User: Which surface of the target, a DUF2635 domain-containing protein from Betaproteobacteria, does this minibinder cover?

Target: MRVLAVPGIKVPKEEQPRDYITDTPPEGEPGFTVPDTAYYLRRIADGDLVEVVAADVAPVVKPKKGA

Starting binder: SRIRRIRRRIRRRLRRYRRGGVSLERLLREVRSDLEELERLIEGISREHAERARALREEAASFNPEEFEGSPEVEVSLDKMEDAADEIEEFVAQ

Here is the predicted structure of the unmutated complex.
Amino acid sequence: MRVLAVPGIKVPKEEQPRDYITDTPPEGEPGFTVPDTAYYLRRIADGDLVEVVAADVAPVVKPKKGA
Amino acid sequence: SRIRRIRRRIRRRLRRYRRGGVSLERLLREVRSDLEELERLIEGISREHAERARALREEAASFNPEEFEGSPEVEVSLDKMEDAADEIEEFVAQ
Repeated sequence: MRVLAVPGIKVPKEEQPRDYITDTPPEGEPGFTVPDTAYYLRRIADGDLVEVVAADVAPVVKPKKGA
Repeated sequence: SRIRRIRRRIRRRLRRYRRGGVSLERLLREVRSDLEELERLIEGISREHAERARALREEAASFNPEEFEGSPEVEVSLDKMEDAADEIEEFVAQ
């Protein structure tokens, strides 16, 4: 999954803690690519990271919801 | 409950350390005791959470405080300790 930190926050990468996830994406990328481990999911749930969807990937167009 | 009190105590100690109010050495000593107590309390309820608390206590014991003071490696470990305490309390509340 791809993430950014909330402005003003740095989040250490789980396996490479000296590398931080910041609010500024790496050059040429919409965000930081991380595995979807419990650590990162919890940082999203805490509001320190936000998940960035590449190019507003549309949900599967037609079949996904009845309603 | 006793698990809720330990969780609150861990969070308080982490906050103090992050604000520069205590040394890493003191923090690690205190949270190792907290994690041991947490492991003991959850052991009969969830082996998986008990193993998680034990692993974090052992990780806390592995840091040389002089080498790791203020390091991002410790910060990740501290975040995991806080997460474990939160999730254990959530588990027993269900």

Model: It covers a patch made of the target's loop residues Pro12, Glu14, Pro17 and Arg18 and its helical residues Tyr39, Arg42, Arg43 and Asp46. Every structure and binding outcome here is computed rather than measured.

The binder lays its fourth helix across this patch. Its Pro72 and Glu73 rest against the loops, with Glu73 forming a salt bridge to target Arg18. Binder Val76 sits among Pro12, Pro17 and Tyr39, and binder Lys80 pairs with Glu14. Further along, binder Asp83 pairs with Arg43, while binder Asp86, Glu87 and Glu90 pair with Arg42. Each variant is built on and compared with the template, meaning the best design so far.

User: Is this binder improved by Lys80→Met/Asp83→Tyr/Glu87→Leu?

Model: It appears not; predicted binding worsens. The original side chains form salt bridges with target Glu14, Arg43 and Arg42, respectively, and the variant has no reliable placement. Removing those charges probably matters, though no single mutation can be blamed.

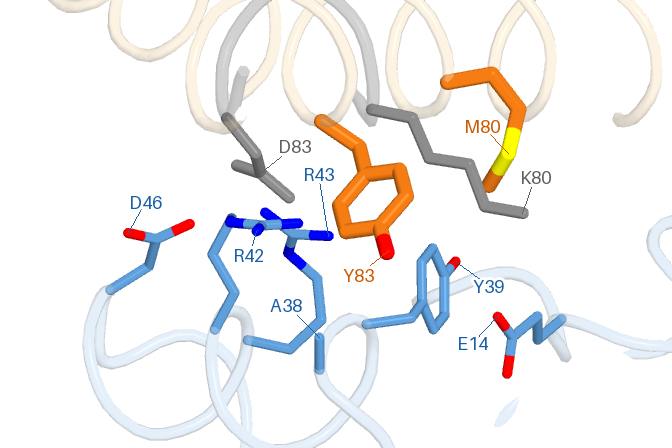
Asp83→Tyr and Lys80→Met near target Glu14, Tyr39, Arg42 and Arg43, with old side chains gray, new ones orange and target residues blue. Here and below, any dashes link polar atoms that lie close in one sampled model; the discussion ignores those that don't recur across predictions.

User: Is Glu90→Tyr bad news for binding?

Model: Yes, it is predicted to bind less well. Binder Glu90 pairs with target Arg42, a salt bridge that neutral tyrosine cannot make. That loss may be why the variant's position becomes uncertain.

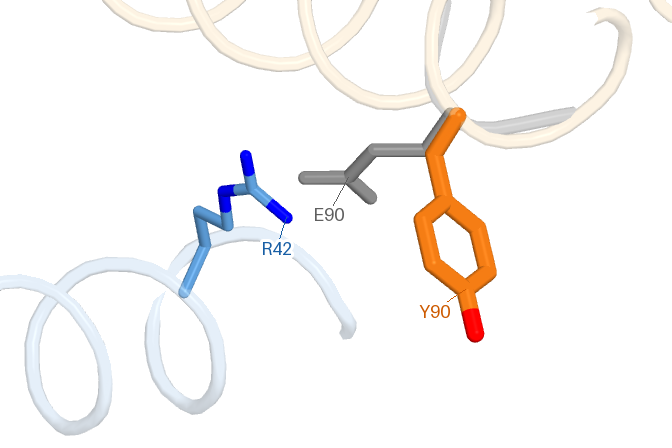
Glu90→Tyr beside target Arg42, with the variant laid onto the template's pose.

User: Does the Asp79→Phe/Ala85→Ile variant still hold onto the target as well as before?

Model: Yes, and it is predicted to hold better, so it becomes the template. Binder Asp79 only grazes target Tyr39 and Arg43, whereas phenylalanine packs against both. A flat ring suits tyrosine and arginine neighbours, making it the likelier contributor, since binder position 85 has no lasting contact either way. The mutations are not separated, however. Elsewhere, binder Glu75 now meets target Pro12, and binder Glu82 approaches the like-charged target Asp46.

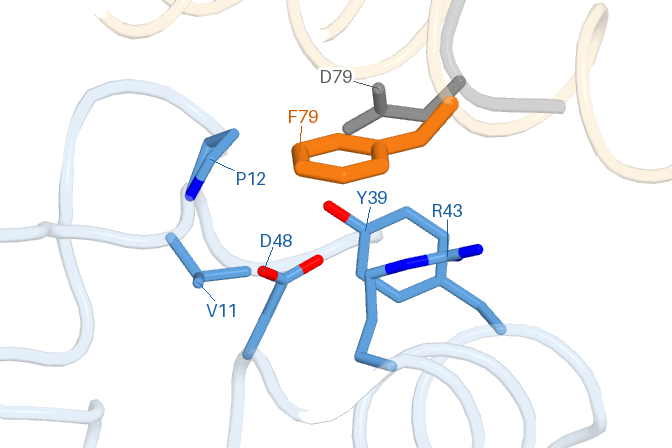
Asp79→Phe among target Pro12, Tyr39, Arg43 and Asp48.

User: Is the binder improved by Glu87→Asp?

Model: It appears so; predicted binding improves, and the mutation is carried forward. The shorter acid keeps the salt bridge to target Arg42, and binder Asp83 gains a backbone hydrogen bond with that arginine. The shorter reach may hold Arg42 in a more favorable position.

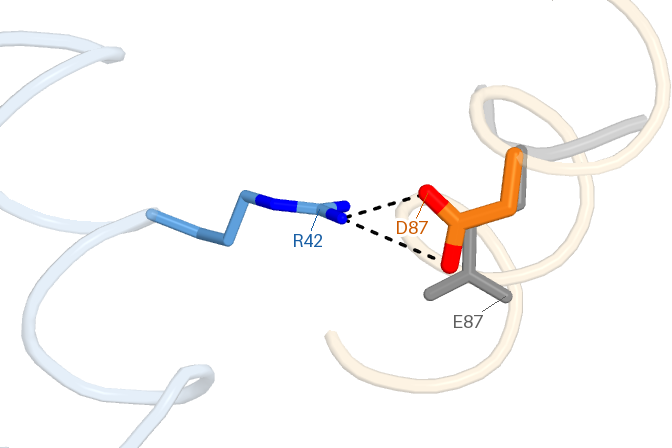
Glu87→Asp beside target Arg42.

User: Is Glu75→Phe/Val76→Ile/Asp83→Ala bad news for binding?

Model: Yes, very bad news in the predictions. In the template, Glu75 brushes target Pro12 and Tyr20, Val76 nestles against target Pro12, Pro17 and Tyr39, and Asp83 engages target Arg42 and Arg43. The variant has no dependable pose. Crowding at 76 or the lost charge at 83 could be responsible, as could the new ring at 75.

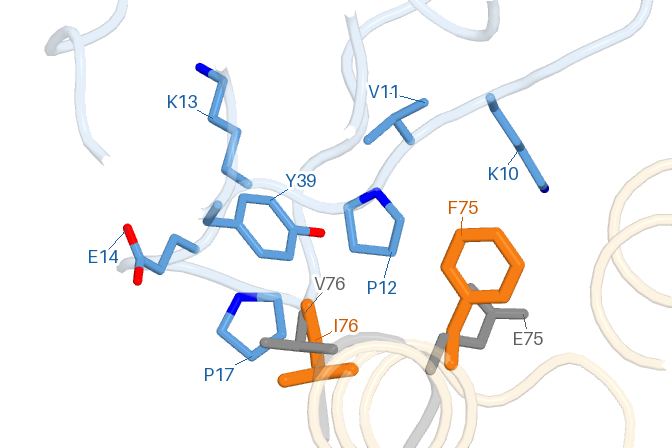
Val76→Ile and Glu75→Phe near target Lys10, Pro12, Pro17 and Tyr39.

User: Does the Val76→Thr/Lys80→Arg variant hold on as well as the template?

Model: No, its predicted hold is far weaker, and where it sits is unclear. Threonine brings a hydroxyl to valine's largely nonpolar site. Arginine keeps lysine's charge, but its broader tip may fit poorly against target Glu14 and Tyr39. This variant cannot distinguish the two effects.

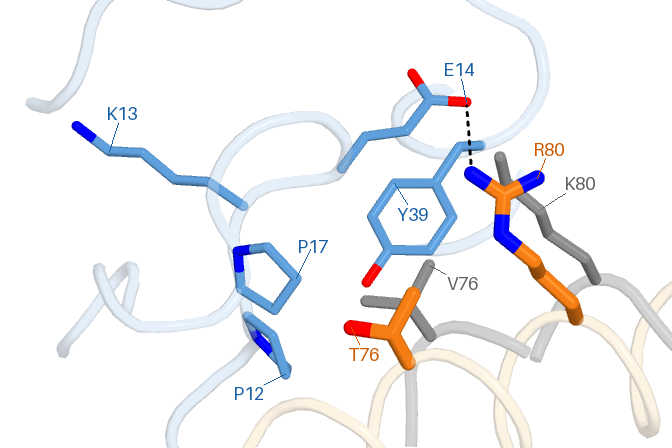
Val76→Thr and Lys80→Arg near target Pro12, Glu14, Pro17 and Tyr39.

User: Is the binder improved by Glu73→Asp/Glu75→Asp/Asp83→Phe?

Model: It appears not; predicted binding worsens sharply and the pose shifts. Binder position 73 loses target Pro17 and Arg18, although binder Asp75 gains packing and a hydrogen bond with target Tyr20. Binder Phe83 gives up target Arg42 and Arg43 and merely skims Glu14 and Tyr39. Binder Val76 also leaves target Pro12, and binder Arg11 comes near target Arg43, a like charge. The lost salt bridges may have kept the helix aligned.

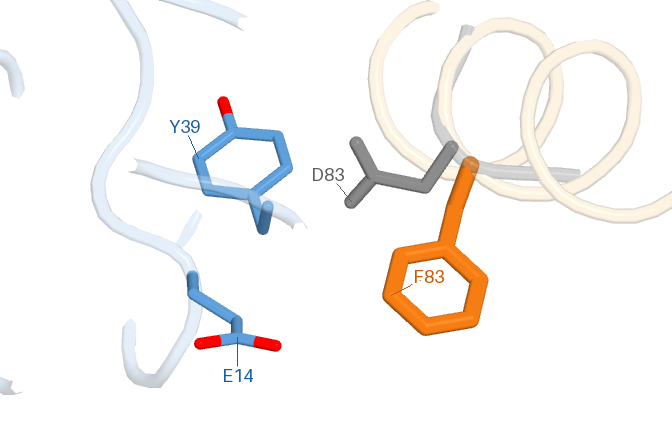
Asp83→Phe near target Glu14 and Tyr39, with the old binder laid onto the new pose.

User: Does Glu73→Asp/Phe79→Trp spell bad news for binding?

Model: Yes, predicted binding is much worse. Binder Asp73 still touches target Pro17 but lacks the salt bridge to Arg18. Tryptophan keeps phenylalanine's contacts with target Pro12, Tyr39 and Arg43 and also reaches Asp48, so touching more of the target is no guarantee of improvement. The acid may be too short, the ring too large, or both.

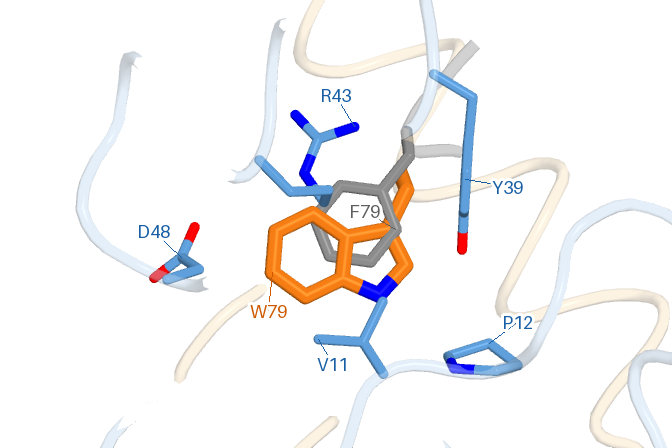
Phe79→Trp among target Pro12, Tyr39, Arg43 and Asp48.

User: Does the Arg29→Glu variant still hold on as well?

Model: Yes, it is predicted to hold about as well, and the template stays unchanged. This position on the binder's second helix has no lasting target contact with either charge, which probably explains the tolerance.

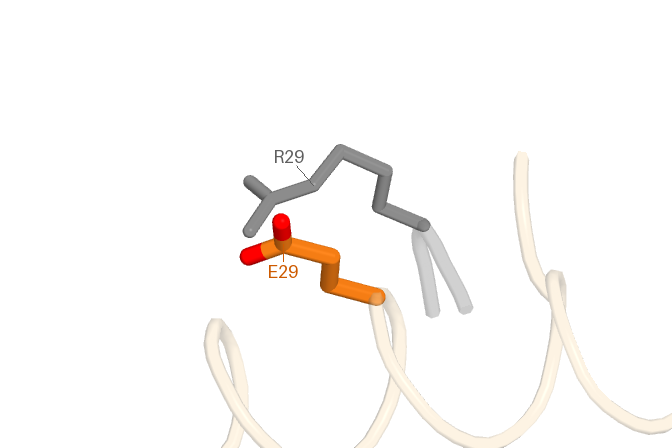
Arg29→Glu, with no target residue close enough to be drawn.

User: Is the binder improved by Glu75→Asp/Asp83→Glu?

Model: It appears not; modelled binding is far worse, with no trustworthy pose. Both mutations preserve charge and alter only length. Binder Glu75 makes only glancing contact, while binder Asp83 fits against target Arg42 and Arg43, close to Asp46. A longer acid might upset that arrangement, but the change at 75 cannot be excluded.

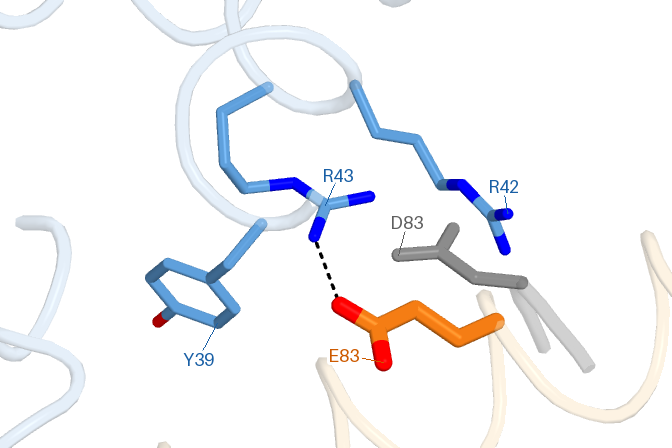
Asp83→Glu near target Tyr39, Arg42 and Arg43.

User: Is Glu25→Lys/His49→Tyr/Ala84→Leu bad news for binding?

Model: No, it is good news: predicted binding improves, and all three mutations join the template. They lie on the binder's second, third and fourth helices, respectively, and none touches the target consistently before or after. The contacts do not explain the gain.

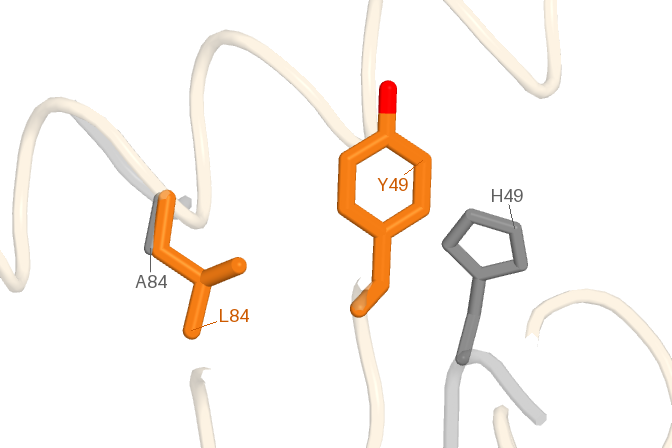
Ala84→Leu and His49→Tyr, with no target residue near enough to show.

User: Does the Arg7→Ile/Glu82→Ala/Glu89→Asp variant hold on as well as before?

Model: Yes, and even better by prediction, making it the new template. Binder position 7, on the first helix, and positions 82 and 89, on the fourth, lack stable target contacts in both designs. Binder Asp83 even loses its backbone hydrogen bond with target Arg42. Removing Glu82, earlier seen near target Asp46, might ease repulsion, but the contacts offer no clear cause.

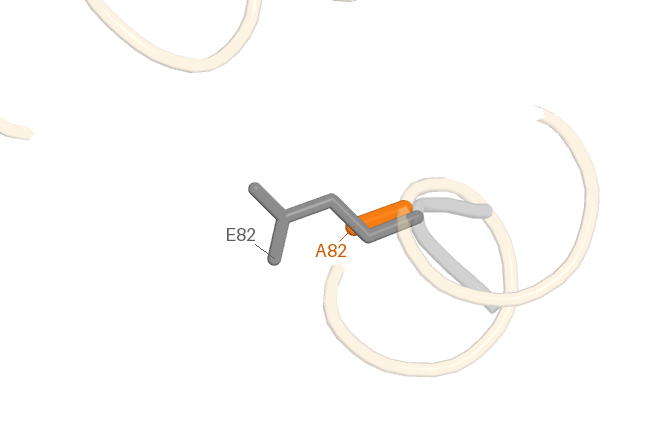
Glu82→Ala, with no target residue within drawing distance.

User: Is the binder improved by Phe79→Glu?

Model: It appears not; predicted binding falls steeply. Phenylalanine's packing against target Tyr39 and Arg43 gives way to a salt bridge with Arg43, and the new charge lies near target Asp46. This single mutation suggests that ring packing is worth more here than a charge pair with an acidic neighbour.

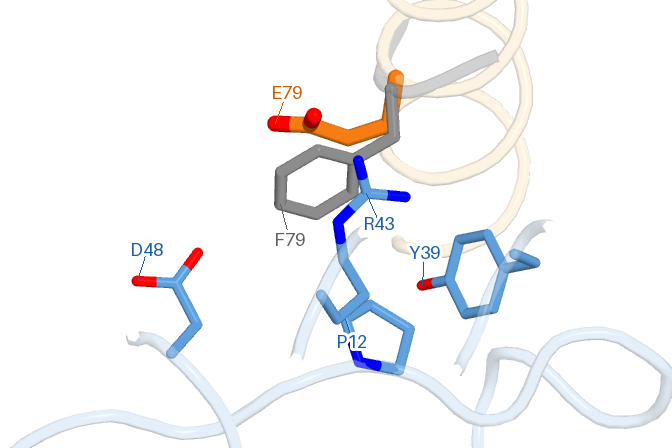
Phe79→Glu among target Pro12, Tyr39, Arg43 and Asp48.

User: Is Gly70→Asp/Val76→Arg/Phe79→Asp bad news for binding?

Model: Yes, binding is expected to be far weaker, and no convincing pose emerges. Binder Gly70 lies in a loop without regular target contact, but Val76 and Phe79 both press against target Tyr39. Charging these two plausibly disrupts the nonpolar middle of the interface.

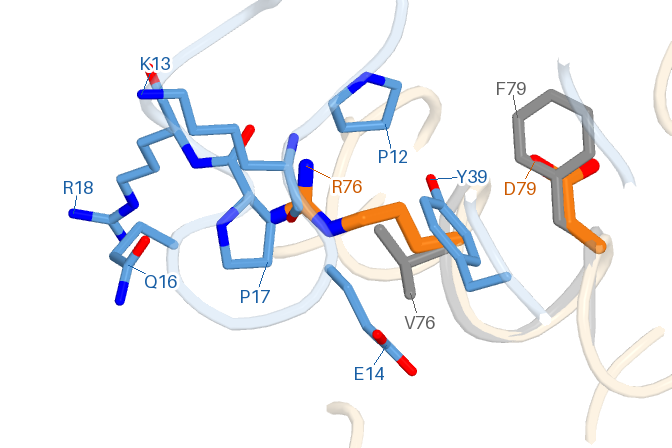
Phe79→Asp and Val76→Arg near target Pro12, Pro17 and Tyr39, with the variant laid onto the template's pose.

User: Does the Glu73→Phe/Glu75→Asp/Asp87→Gly variant keep the template's hold on the target?

Model: No, it is predicted to hold much less well and cannot be placed reliably. The template's Glu73 and Asp87 pair with target Arg18 and Arg42 at opposite ends of the site, while its Glu75 leans on target Pro12. Losing those charge pairs is a likely cost, and glycine may also loosen the helix.

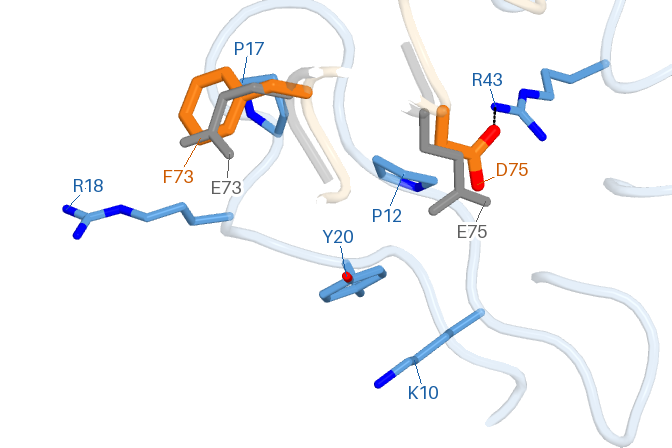
Glu73→Phe and Glu75→Asp near target Pro12, Pro17, Arg18 and Tyr20.

User: Is the binder improved by Val76→Ala/Asp86→Met/Asp87→Lys?

Model: It appears not; computed binding is far worse, and the pose is uncertain. Alanine offers less surface than valine to target Pro12, Pro17 and Tyr39, and lysine puts a positive charge where an acid pairs with target Arg42. Either could hurt. Binder Asp86 has only marginal contact with that arginine to lose.

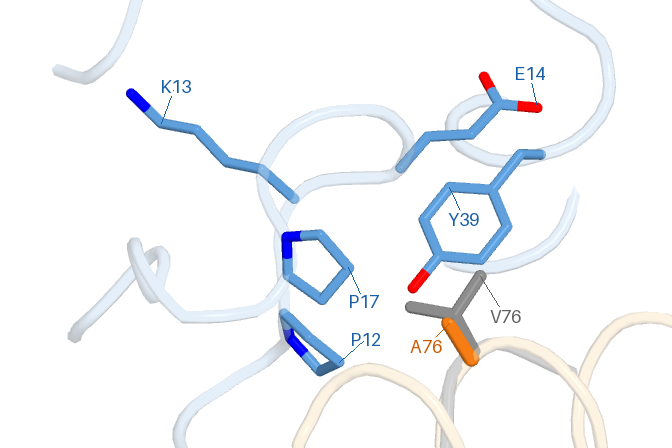
Val76→Ala near target Pro12, Pro17 and Tyr39, with the variant laid onto the template's pose.

User: Does Glu73→Ile/Phe79→Asp/Asp87→His mean bad news for binding?

Model: Yes, the predicted loss is large, with no settled placement. The mutations remove the acids that pair with target Arg18 and Arg42, along with the ring that lies against target Tyr39 and Arg43. Each may contribute, in unknown proportions.

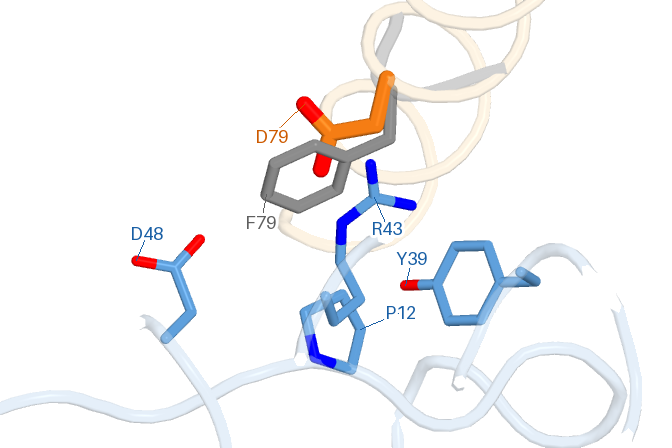
Phe79→Asp near target Tyr39, Arg43 and Asp48, with the variant laid onto the template's pose.

User: Does the Glu75→Asp/Asp83→Trp/Asp86→Tyr variant hold on as well as before?

Model: No, its modelled hold is far weaker and its position unresolved. In the template, Asp83 bridges target Arg42 and Arg43, Glu75 touches target Pro12, and Asp86 just reaches target Arg42. Replacing small acids with bulky rings beside the arginines probably costs both charge pairing and fit, though no mutation is isolated.

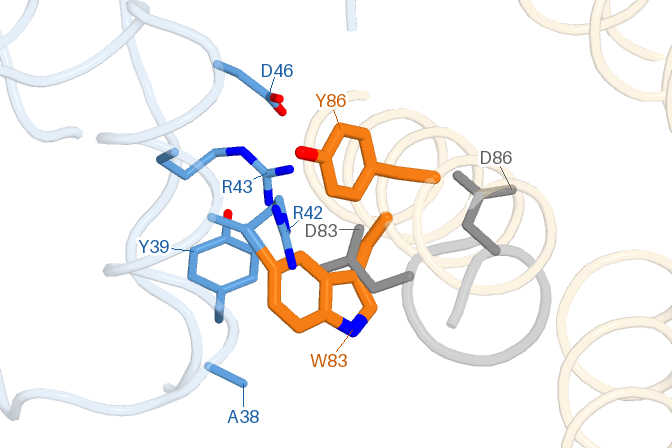
Asp83→Trp and Asp86→Tyr near target Tyr39, Arg42, Arg43 and Asp46.

User: Is the binder improved by Val76→Thr alone?

Model: It appears not; predicted binding worsens greatly. Threonine keeps valine's contact with target Tyr39 but loses Pro12 and Pro17. Binder Pro72 now meets target Pro12, while binder Lys80 loses its packing and salt bridge with target Glu14. Since threonine and valine are similar in size, polarity is the likely problem: a hydroxyl is a poor partner for proline rings.

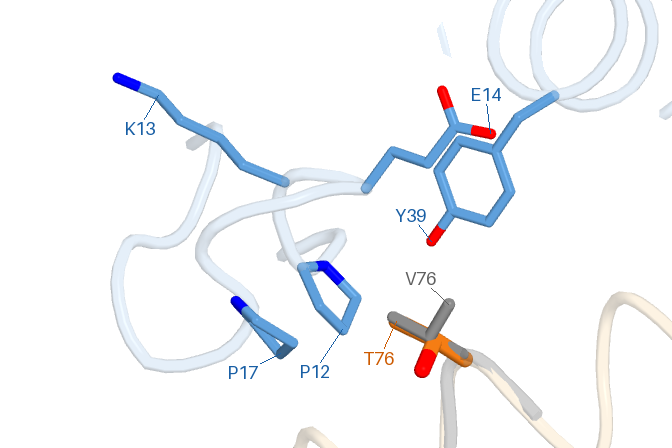
Val76→Thr among target Pro12, Glu14, Pro17 and Tyr39.

User: Which design is best overall?

Model: It is the template carrying Arg7→Ile/Glu25→Lys/His49→Tyr/Asp79→Phe/Glu82→Ala/Ala84→Leu/Ala85→Ile/Glu87→Asp/Glu89→Asp. Its predicted binding is far better than the starting binder's, and its interface is modelled with confidence.

Final binder: SRIRRIIRRIRRRLRRYRRGGVSLKRLLREVRSDLEELERLIEGISREYAERARALREEAASFNPEEFEGSPEVEVSLFKMADLIDDIDEFVAQ

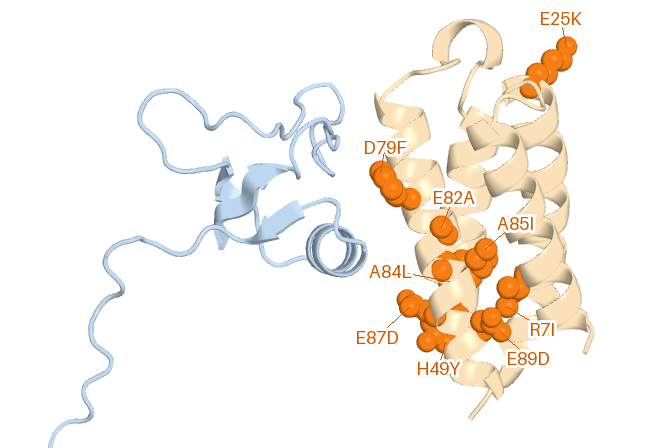
The whole final complex, with the target pale blue, the binder pale orange and side chains that differ from the start as orange spheres.

User: What does this target want from a binder?

Model: The predictions favor a helix face with a nonpolar middle flanked by matching charges. In the middle, they favor valine at binder position 76, against target Pro12, Pro17 and Tyr39, and phenylalanine at 79, against target Tyr39 and Arg43. Single mutations support both choices, as well as aspartate over glutamate at binder position 87, facing target Arg42.

Around these, binder Pro72 and Glu75 rest on the target's loops. Binder Glu73 pairs with target Arg18, binder Lys80 with target Glu14, and binder Asp83 with target Arg42 and Arg43. These three charged residues look worth keeping at their present lengths, though they change only alongside other mutations. Binder Glu90 is also favored over tyrosine in the starting design.

The predictions argue against polar or charged side chains at 76, an acid at 79, and trading the acids that face the target's arginines for bulky, neutral or positive residues. Positions outside the interface leave more room for change, and some combinations there improve predicted binding for reasons the contacts do not reveal.